Interviewer: The target is Rae1 protein homolog: MHTGPVLDVCWSDDGSKVFTASCDKTTKMWDLNSNQTIQIAQHEDPIRTIHWIKAPNYSCVMTDSLDKTLKFWDTSSPNPMMTSRVNLL

The starting nanobody, numbered sequentially along its chain, is: DVQLQESGGGLVQAGGSLRLSCAASGSITSDMIMGWWRQAPGKEREFVARIKPDGDTRLADSVKGRFTISIDSAENTLALQMNRLKPEDTAVYYCFAQEDGLYWGQGTQVTVSS

Predicted structure:
């Protein structure tokens, strides 16, 4: 459960997971099949938008934050991990 | 907790239109993101659309150009306008609300005959 308002949501393409971006500076992954929730992203400021990105052999979530960064989180495994960061000026 | 009730489903011929409504037990708040997902028997859940409190919308690629999501603040309801319906759109449609958690109602059946 987030400690601040949710600013955006996205769903995985197979409908099994929901991702939330929050003013609390985190993203949570909500697994609808197991009813488990884990935090997968952390930024220094609120996360304004979130996008599900699917490629043929992997999937990731992109988080866009007021800290002026984009972060990409690989969701191909049970414990999503940040794979890259882009600084926006 | 948020309680949600969908309505407006039914049987329609391909090419037709339906408008779904979703009523919330309390006021639709400025902190709530609402939307729709659907599921056909034996298939996975599918995201359809969501709308943010500021009016920003996102629709699945499979329904872009055919479906429109909106909030009627006077009636305190979420709506999904579905145009040019296809048999592939046949499913139970659920509205959802994301607030402190993720909530959805009992669903409404939409059946599109060819």
């Amino acid at each position: 459960m987030h400690t601040g308002p949710v600013l955006d949501v996205c769903w995985s393409d197979d409908g099994s997971k929901v991702f939330t971006a929050s003013c609390d500076k985190t993203t949570k992954m909500w697994d609808l099949n197991s009813n488990q929730t884990i935090q997968i992203a952390q930024h220094e400021d609120p996360i304004r938008t979130i996008h599900w990105i699917k490629a043929p052999n992997y999937s990731c979530v992109m988080t866009d934050s007021l800290d002026k960064t984009l972060k990409f989180w690989d969701t191909s495994s049970p414990n999503p991990m940040m794979t890259s960061r882009v600084n926006l000026l | 907790d948020v309680q949600l009730q969908e309505s407006g489903g039914g049987l329609v011929q391909a090419g037709g239109s339906l408008r779904l409504s979703c009523a919330a037990s309390g006021s639709i708040t400025s902190d709530m993101i609402m939307g729709w997902w659907r599921q056909a028997p034996g298939k996975e859940r599918e995201f359809v659309a969501r709308i943010k409190p500021d009016g920003d919308t996102r629709l699945a690629d499979s329904v872009k150009g055919r479906f429109t999501i909106s909030i009627d603040s006077a009636e305190n309801t979420l709506a999904l306008q579905m145009n040019r319906l296809k048999p592939e759109d046949t499913a139970v449609y659920y509205c959802f609300a994301q607030e402190d958690g993720l909530y959805w109602g009992q669903g409404t059946q939409v059946t599109v005959s060819s």

Designer: All the structures and binding outcomes here are computed predictions, and none is measured.

Interviewer: What does R58S, in the binder's CDR2, do?

Designer: It ranks far worse, so the start remains the running best. Arg58 forms a salt bridge with target Asp8 and hydrogen bonds to the backbone of target Val9 and Ile50. With serine, the model cannot place the binder reliably. A short, neutral side chain probably leaves those partners unserved, and no other edit compensates.

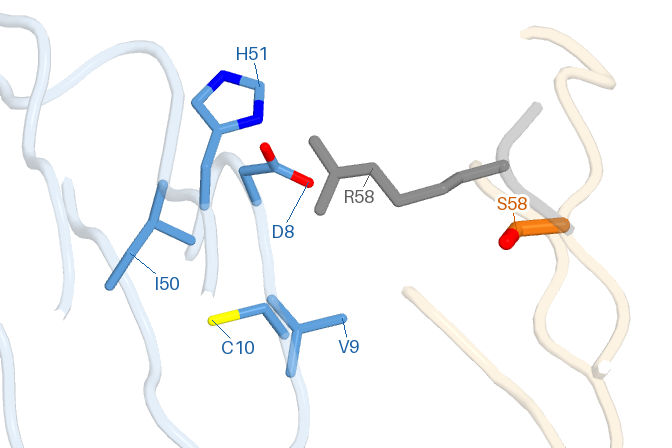
R58S, with the old side chain in gray, the new one in orange, and target residues including Asp8, Val9 and Ile50 in blue. Only one of the repeated predictions is pictured each time, with dashes for its possible hydrogen bonds; the text goes by what most predictions agree on, which may be fewer bonds.

Interviewer: How about Q98I with D100N, in CDR3?

Designer: That design is more likely to bind, by the model, and becomes the running best. Ile98 meets target Val6, Val9 and Thr20 as glutamine does, but may suit that largely nonpolar patch better. Asp100 only grazes target Met1 and Trp30, whereas Asn100 makes a backbone-to-backbone hydrogen bond with target His2. Binder Leu102 also gains contact with Trp30. This comparison cannot divide the credit.

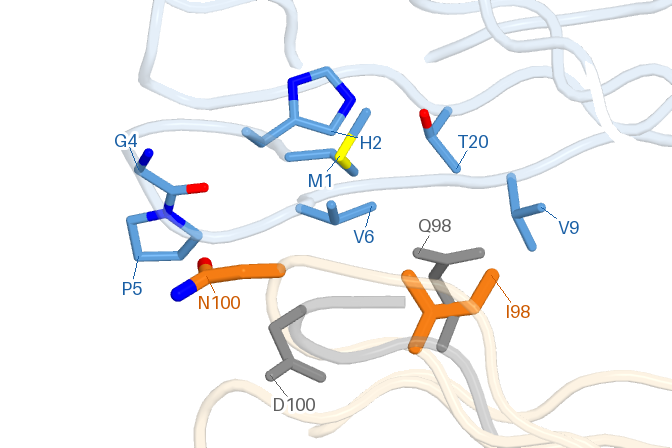
Q98I and D100N, with target Met1, His2, Val6, Val9 and Thr20.

Interviewer: And R50Y, in CDR2?

Designer: It ranks about the same and is not kept. Arginine's salt bridge to target Asp8 becomes a hydrogen bond from tyrosine, and packing against target Val9 persists, which may be enough here. Binder Lys52 and Arg58 lose their hydrogen bonds to the target backbone at Leu7 and Ile50, respectively.

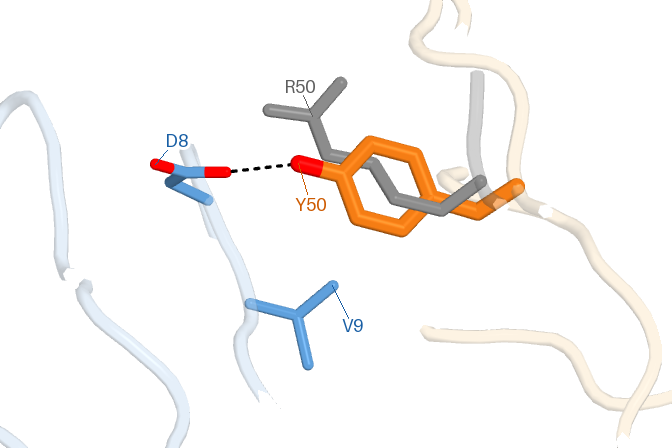
R50Y beside target Asp8 and Val9.

Interviewer: What happens with I33Y in CDR1 and L102I in CDR3?

Designer: By the model, binding becomes far less likely, and both edits are dropped. In the running best, Ile33 rests against target Val6, Leu7 and Asp8, and Leu102 against target Val18 and Trp30. The variant has no dependable pose. Tyrosine may be too bulky, or isoleucine's branch near the backbone may fit poorly.

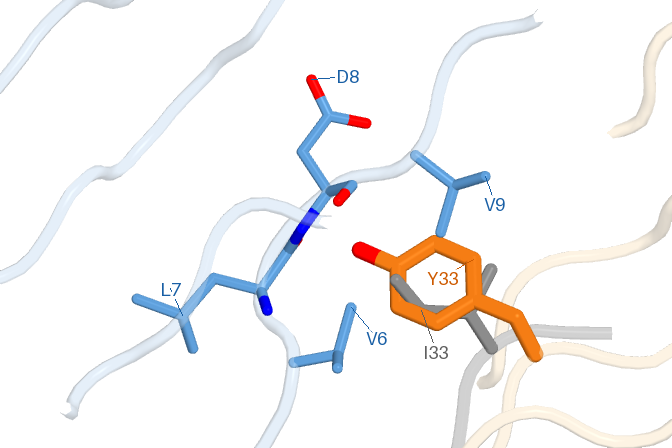
I33Y among target Val6, Leu7, Asp8 and Val9.

Interviewer: What about E99P, in CDR3?

Designer: It ranks better and becomes the running best. The contacts don't explain why, since glutamate and proline both just brush target Pro5 and Val6. Proline restricts the backbone, so it might hold the loop in a useful shape.

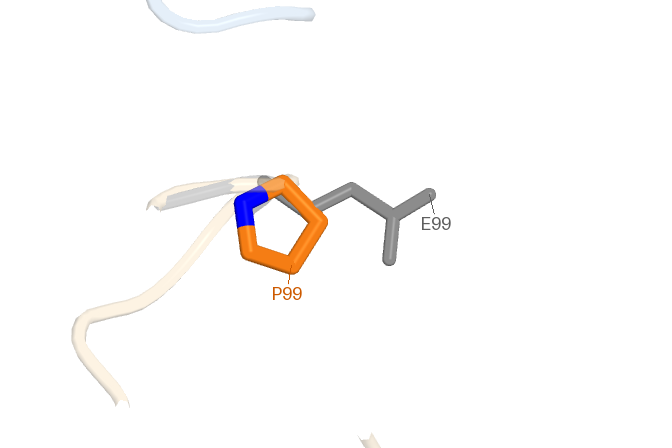
E99P, with no target residue near enough to draw.

Interviewer: How do K52R in CDR2 and G101V in CDR3 fare?

Designer: The ranking hardly moves, so neither is carried forward. Arg52 keeps lysine's packing and salt bridge with target Asp8, while its hydrogen bond shifts from the backbone of target Leu7 to that of target Arg48. Val101 packs against target Trp30, which glycine scarcely reaches. Binder Phe96 and Asn100 also gain contacts with target Val9 and His2, respectively. Extra contacts need not improve a design.

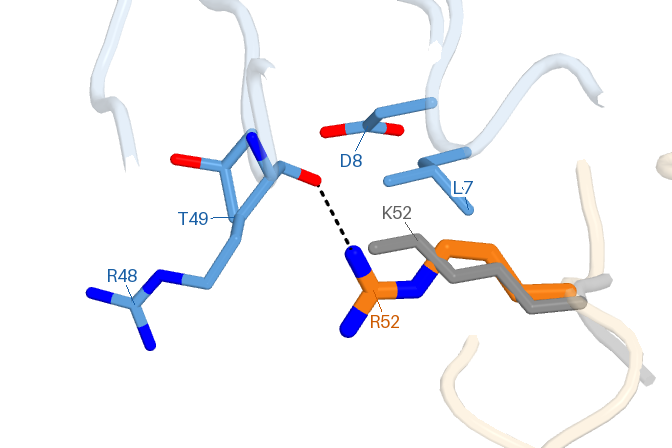
K52R with target Leu7, Asp8, Arg48 and Thr49.

Interviewer: And I33D?

Designer: This design ranks far worse, and Ile33 stays. The model no longer settles on a complex. Aspartate would bring a negative charge up to the target's nonpolar Val6 and Leu7 and acidic Asp8, so lost packing and repulsion are both plausible causes.

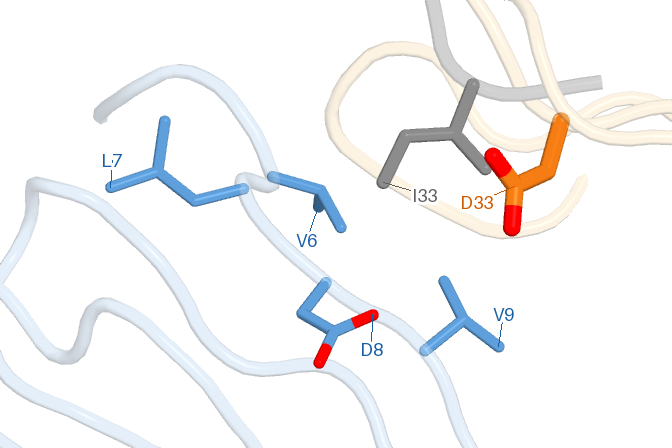
I33D beside target Val6, Leu7, Asp8 and Val9.

Interviewer: What comes of K52G with P99L?

Designer: The pair is far less likely to bind, by the model, and is discarded. Gly52 has no lasting target contact, giving up lysine's interactions with target Leu7 and Asp8, and binder Arg58 loses its hydrogen bond to the backbone of target Val9. Leu99 sits as lightly on the target as proline. Adding glycine and removing proline could each loosen a loop, so neither takes the blame alone.

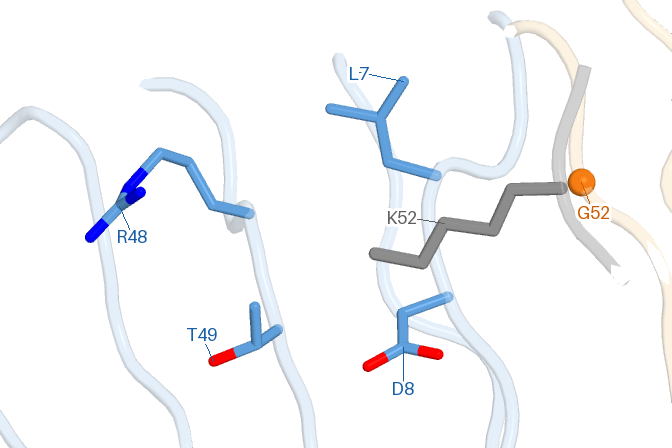
K52G near target Leu7, Asp8, Arg48 and Thr49.

Interviewer: How about I33S with P99M?

Designer: It ranks far worse, leaving the running best unchanged, and no trustworthy pose emerges. Serine is probably too small and polar to replace isoleucine against target Val6, Leu7 and Asp8. Proline makes little contact, but methionine lacks its backbone restraint. Either edit could matter.

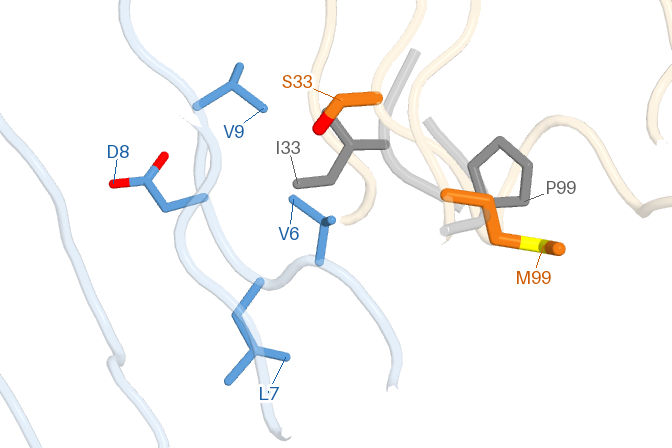
I33S and P99M, with target Val6, Leu7, Asp8 and Val9.

Interviewer: What does P99A do by itself?

Designer: Alanine ranks worse, so Pro99 stays. Proline skims target Pro5 and Val6, and alanine only Val6, a difference that explains little. Proline's advantage over both glutamate and alanine suggests that loop shape matters, beyond simply removing a charge.

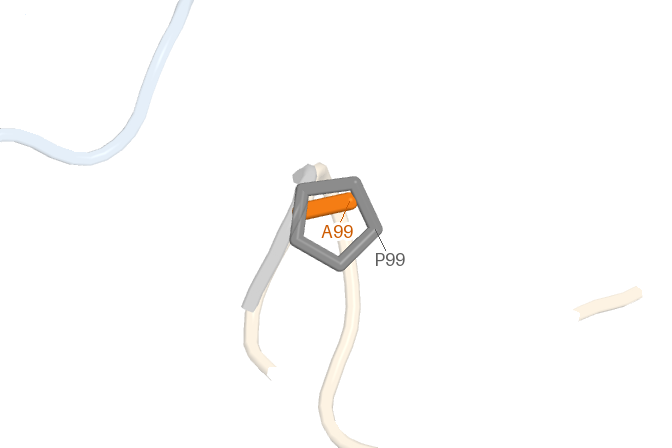
P99A, with no target residue close enough to appear.

Interviewer: And R58E together with L102D?

Designer: The model makes that design far less likely to bind, and neither edit is kept. Its placement on the target is uncertain. Glutamate reverses a charge that pairs with target Asp8, while aspartate puts a charge where leucine meets target Val18 and Trp30. Both look unfavorable, but this design cannot separate them.

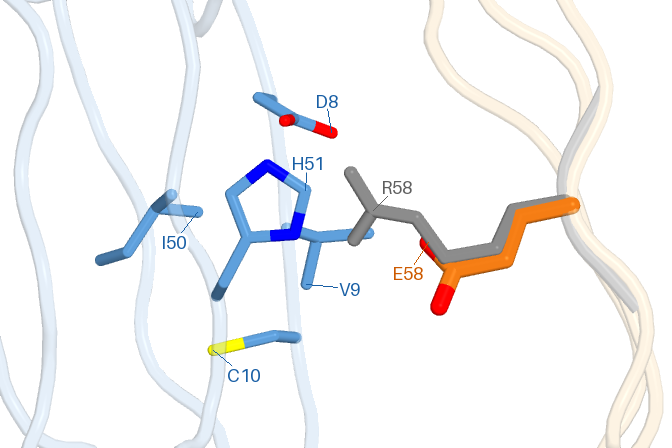
R58E laid onto the earlier design's pose, with target Asp8, Val9, Ile50 and His51.

Interviewer: What about the reversion I98Q?

Designer: It ranks worse, and Ile98 is retained. Glutamine keeps contact with target Val6 but loses Val9 and Thr20. New hydrogen bonds to the target backbone, from binder Lys52 to Arg48 and binder Pro99 to Val6, do not make up the difference. This isolates a benefit of isoleucine, probably its nonpolar packing.

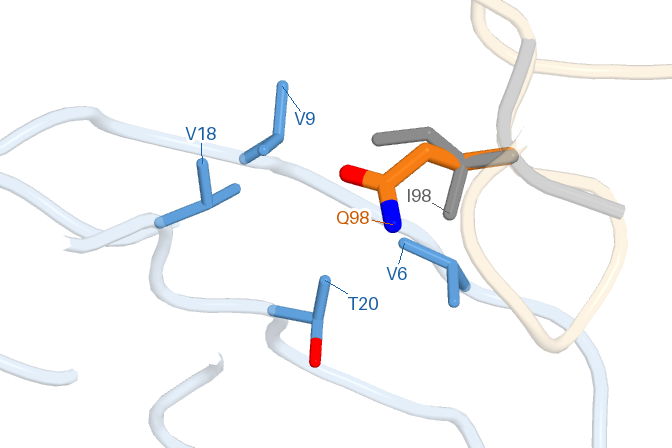
I98Q with target Val6, Val9, Val18 and Thr20.

Interviewer: How do F96V and Y103S, both in CDR3, turn out?

Designer: Binding is less likely, by the model, so both are set aside. Val96 loses phenylalanine's packing against target Trp11, and Ser103 loses tyrosine's faint touch on target Met1. The framework contacts shift too: binder Trp37 trades target Trp11 for Val18, binder Glu44 trades target Asp14 for Asn33, and binder Arg45 leaves target Gly15. Reduced aromatic packing around Trp11 is a plausible cause, though neither edit is isolated.

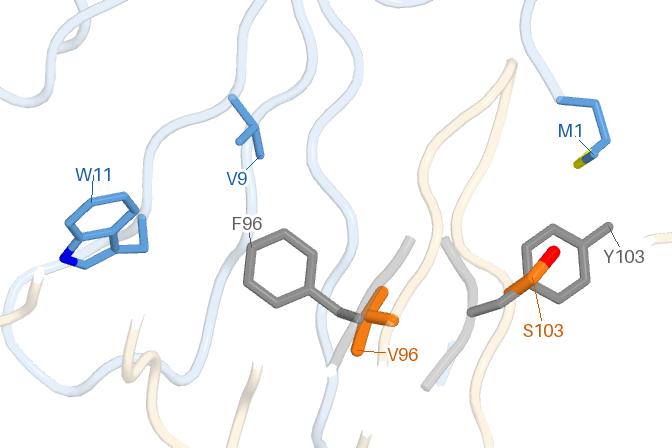
F96V and Y103S, with target Met1, Val9 and Trp11.

Interviewer: What happens with R50K and R58E?

Designer: The design ranks about level with the running best, which stays. Glu58 makes no stable target contact. Lys50 keeps the salt bridge to target Asp8 and hydrogen bonds to the backbone of target Val9, perhaps taking over part of Arg58's role. Binder Lys52 loses its bond to target Leu7, and binder Tyr103 replaces Asn100 against target Met1. So Arg58 is dispensable in this setting, which casts more suspicion on L102D in the earlier pair.

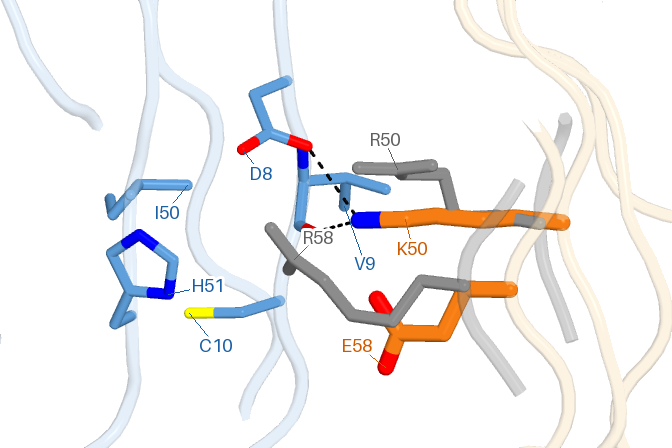
R58E and R50K, with target Asp8, Val9, Ile50 and His51.

Interviewer: And I33L with K52T?

Designer: Together they rank better, giving a new running best. Leu33 lies against target Asp8 and Val9, where isoleucine covers Val6, Leu7 and Asp8. Thr52 gives up lysine's salt bridge and hydrogen bond and only grazes target Leu7, while binder Phe96 gains contact with Val9. Improved packing there may outweigh the polar losses, but either edit could be responsible.

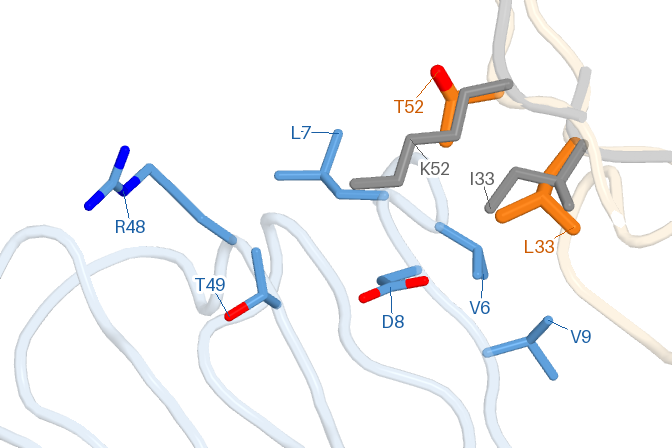
I33L and K52T, with target Val6, Leu7, Asp8 and Val9.

Interviewer: What does L102G do?

Designer: It leaves the design far less likely to bind, by the model, so Leu102 stays. Glycine removes the side chain lying against target Val18 and Trp30, and no convincing complex is predicted. That hydrophobic contact appears important, although added loop flexibility may contribute.

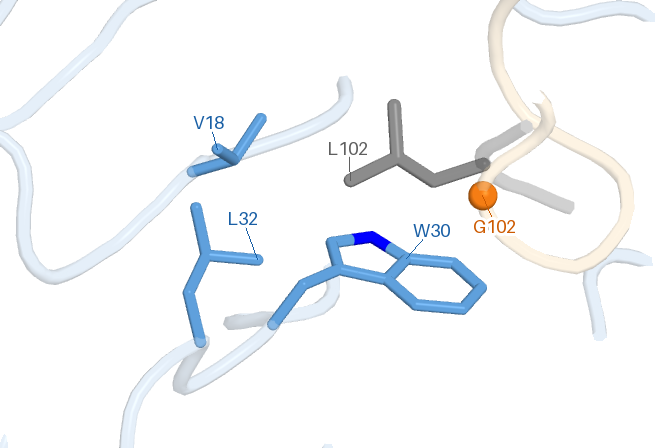
L102G laid onto the earlier design's pose, with target Val18, Trp30 and Leu32.

Interviewer: How about R50Y with P99Q?

Designer: That ranks far worse and is not kept. The pose is too uncertain to read contacts from. Tyrosine cannot form arginine's salt bridge with target Asp8, and glutamine replaces a proline that hardly touches target Val6. Since R50Y alone is tolerated earlier, losing proline's restraint is a suspect. However, binder Lys52 is now gone, so the charge on Arg50 may matter more.

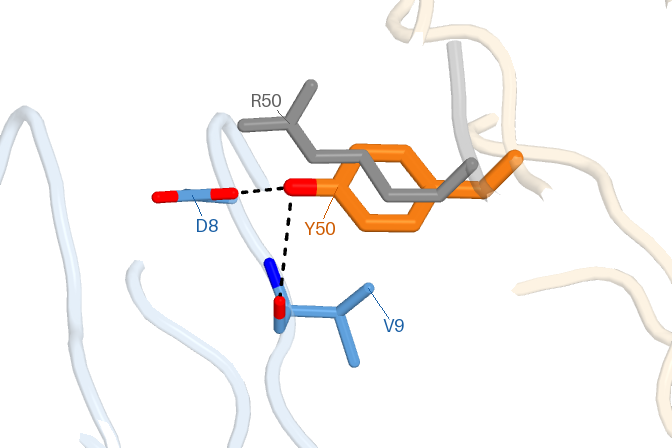
R50Y next to target Asp8 and Val9.

Interviewer: Which design is best overall?

Designer: The one carrying I33L, K52T, Q98I, E99P and D100N. It ranks far better than the start, and its interface is predicted with confidence: DVQLQESGGGLVQAGGSLRLSCAASGSITSDMLMGWWRQAPGKEREFVARITPDGDTRLADSVKGRFTISIDSAENTLALQMNRLKPEDTAVYYCFAIPNGLYWGQGTQVTVSS

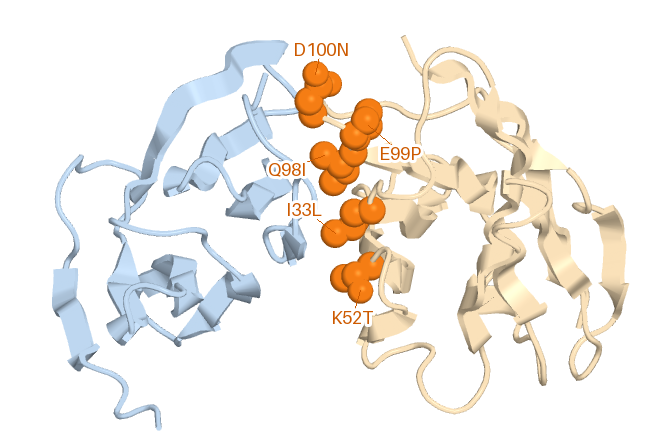
The whole final complex, with the target in pale blue, the binder in pale orange and side chains that differ from the start as orange spheres.

Interviewer: What does this target want from a binder?

Designer: The predictions favor positive charge at target Asp8, flanked by nonpolar packing. Binder Arg50 and Arg58 supply the salt bridges, and Arg58 also hydrogen bonds to target His51 and the backbone of Val9 and Ile50. These roles seem partly shared, so whether a charge can go depends on its neighbors. Position 52 needs none when threonine accompanies Leu33.

For packing, they favor aliphatic side chains: binder Leu33 against target Asp8 and Val9, Ile98 against target Val6, Val9 and Thr20, and Leu102 against target Val18 and Trp30. The binder's aromatic Trp37, Phe47 and Phe96 gather on target Trp11, while its Arg45 and Trp104 cover target Leu32, though no edit probes the framework. Proline is preferred at binder position 99, probably for loop shape, with Asn100 alongside meeting target Met1 and His2.

The predictions disfavor aspartate at binder position 33, glycine at 102, and removing Arg58 without compensation. Every replacement of Pro99 also comes in a design that ranks worse. Paired edits warn, less firmly, against serine or tyrosine at 33, glycine at 52, a smaller side chain at 96, and aspartate or isoleucine at 102.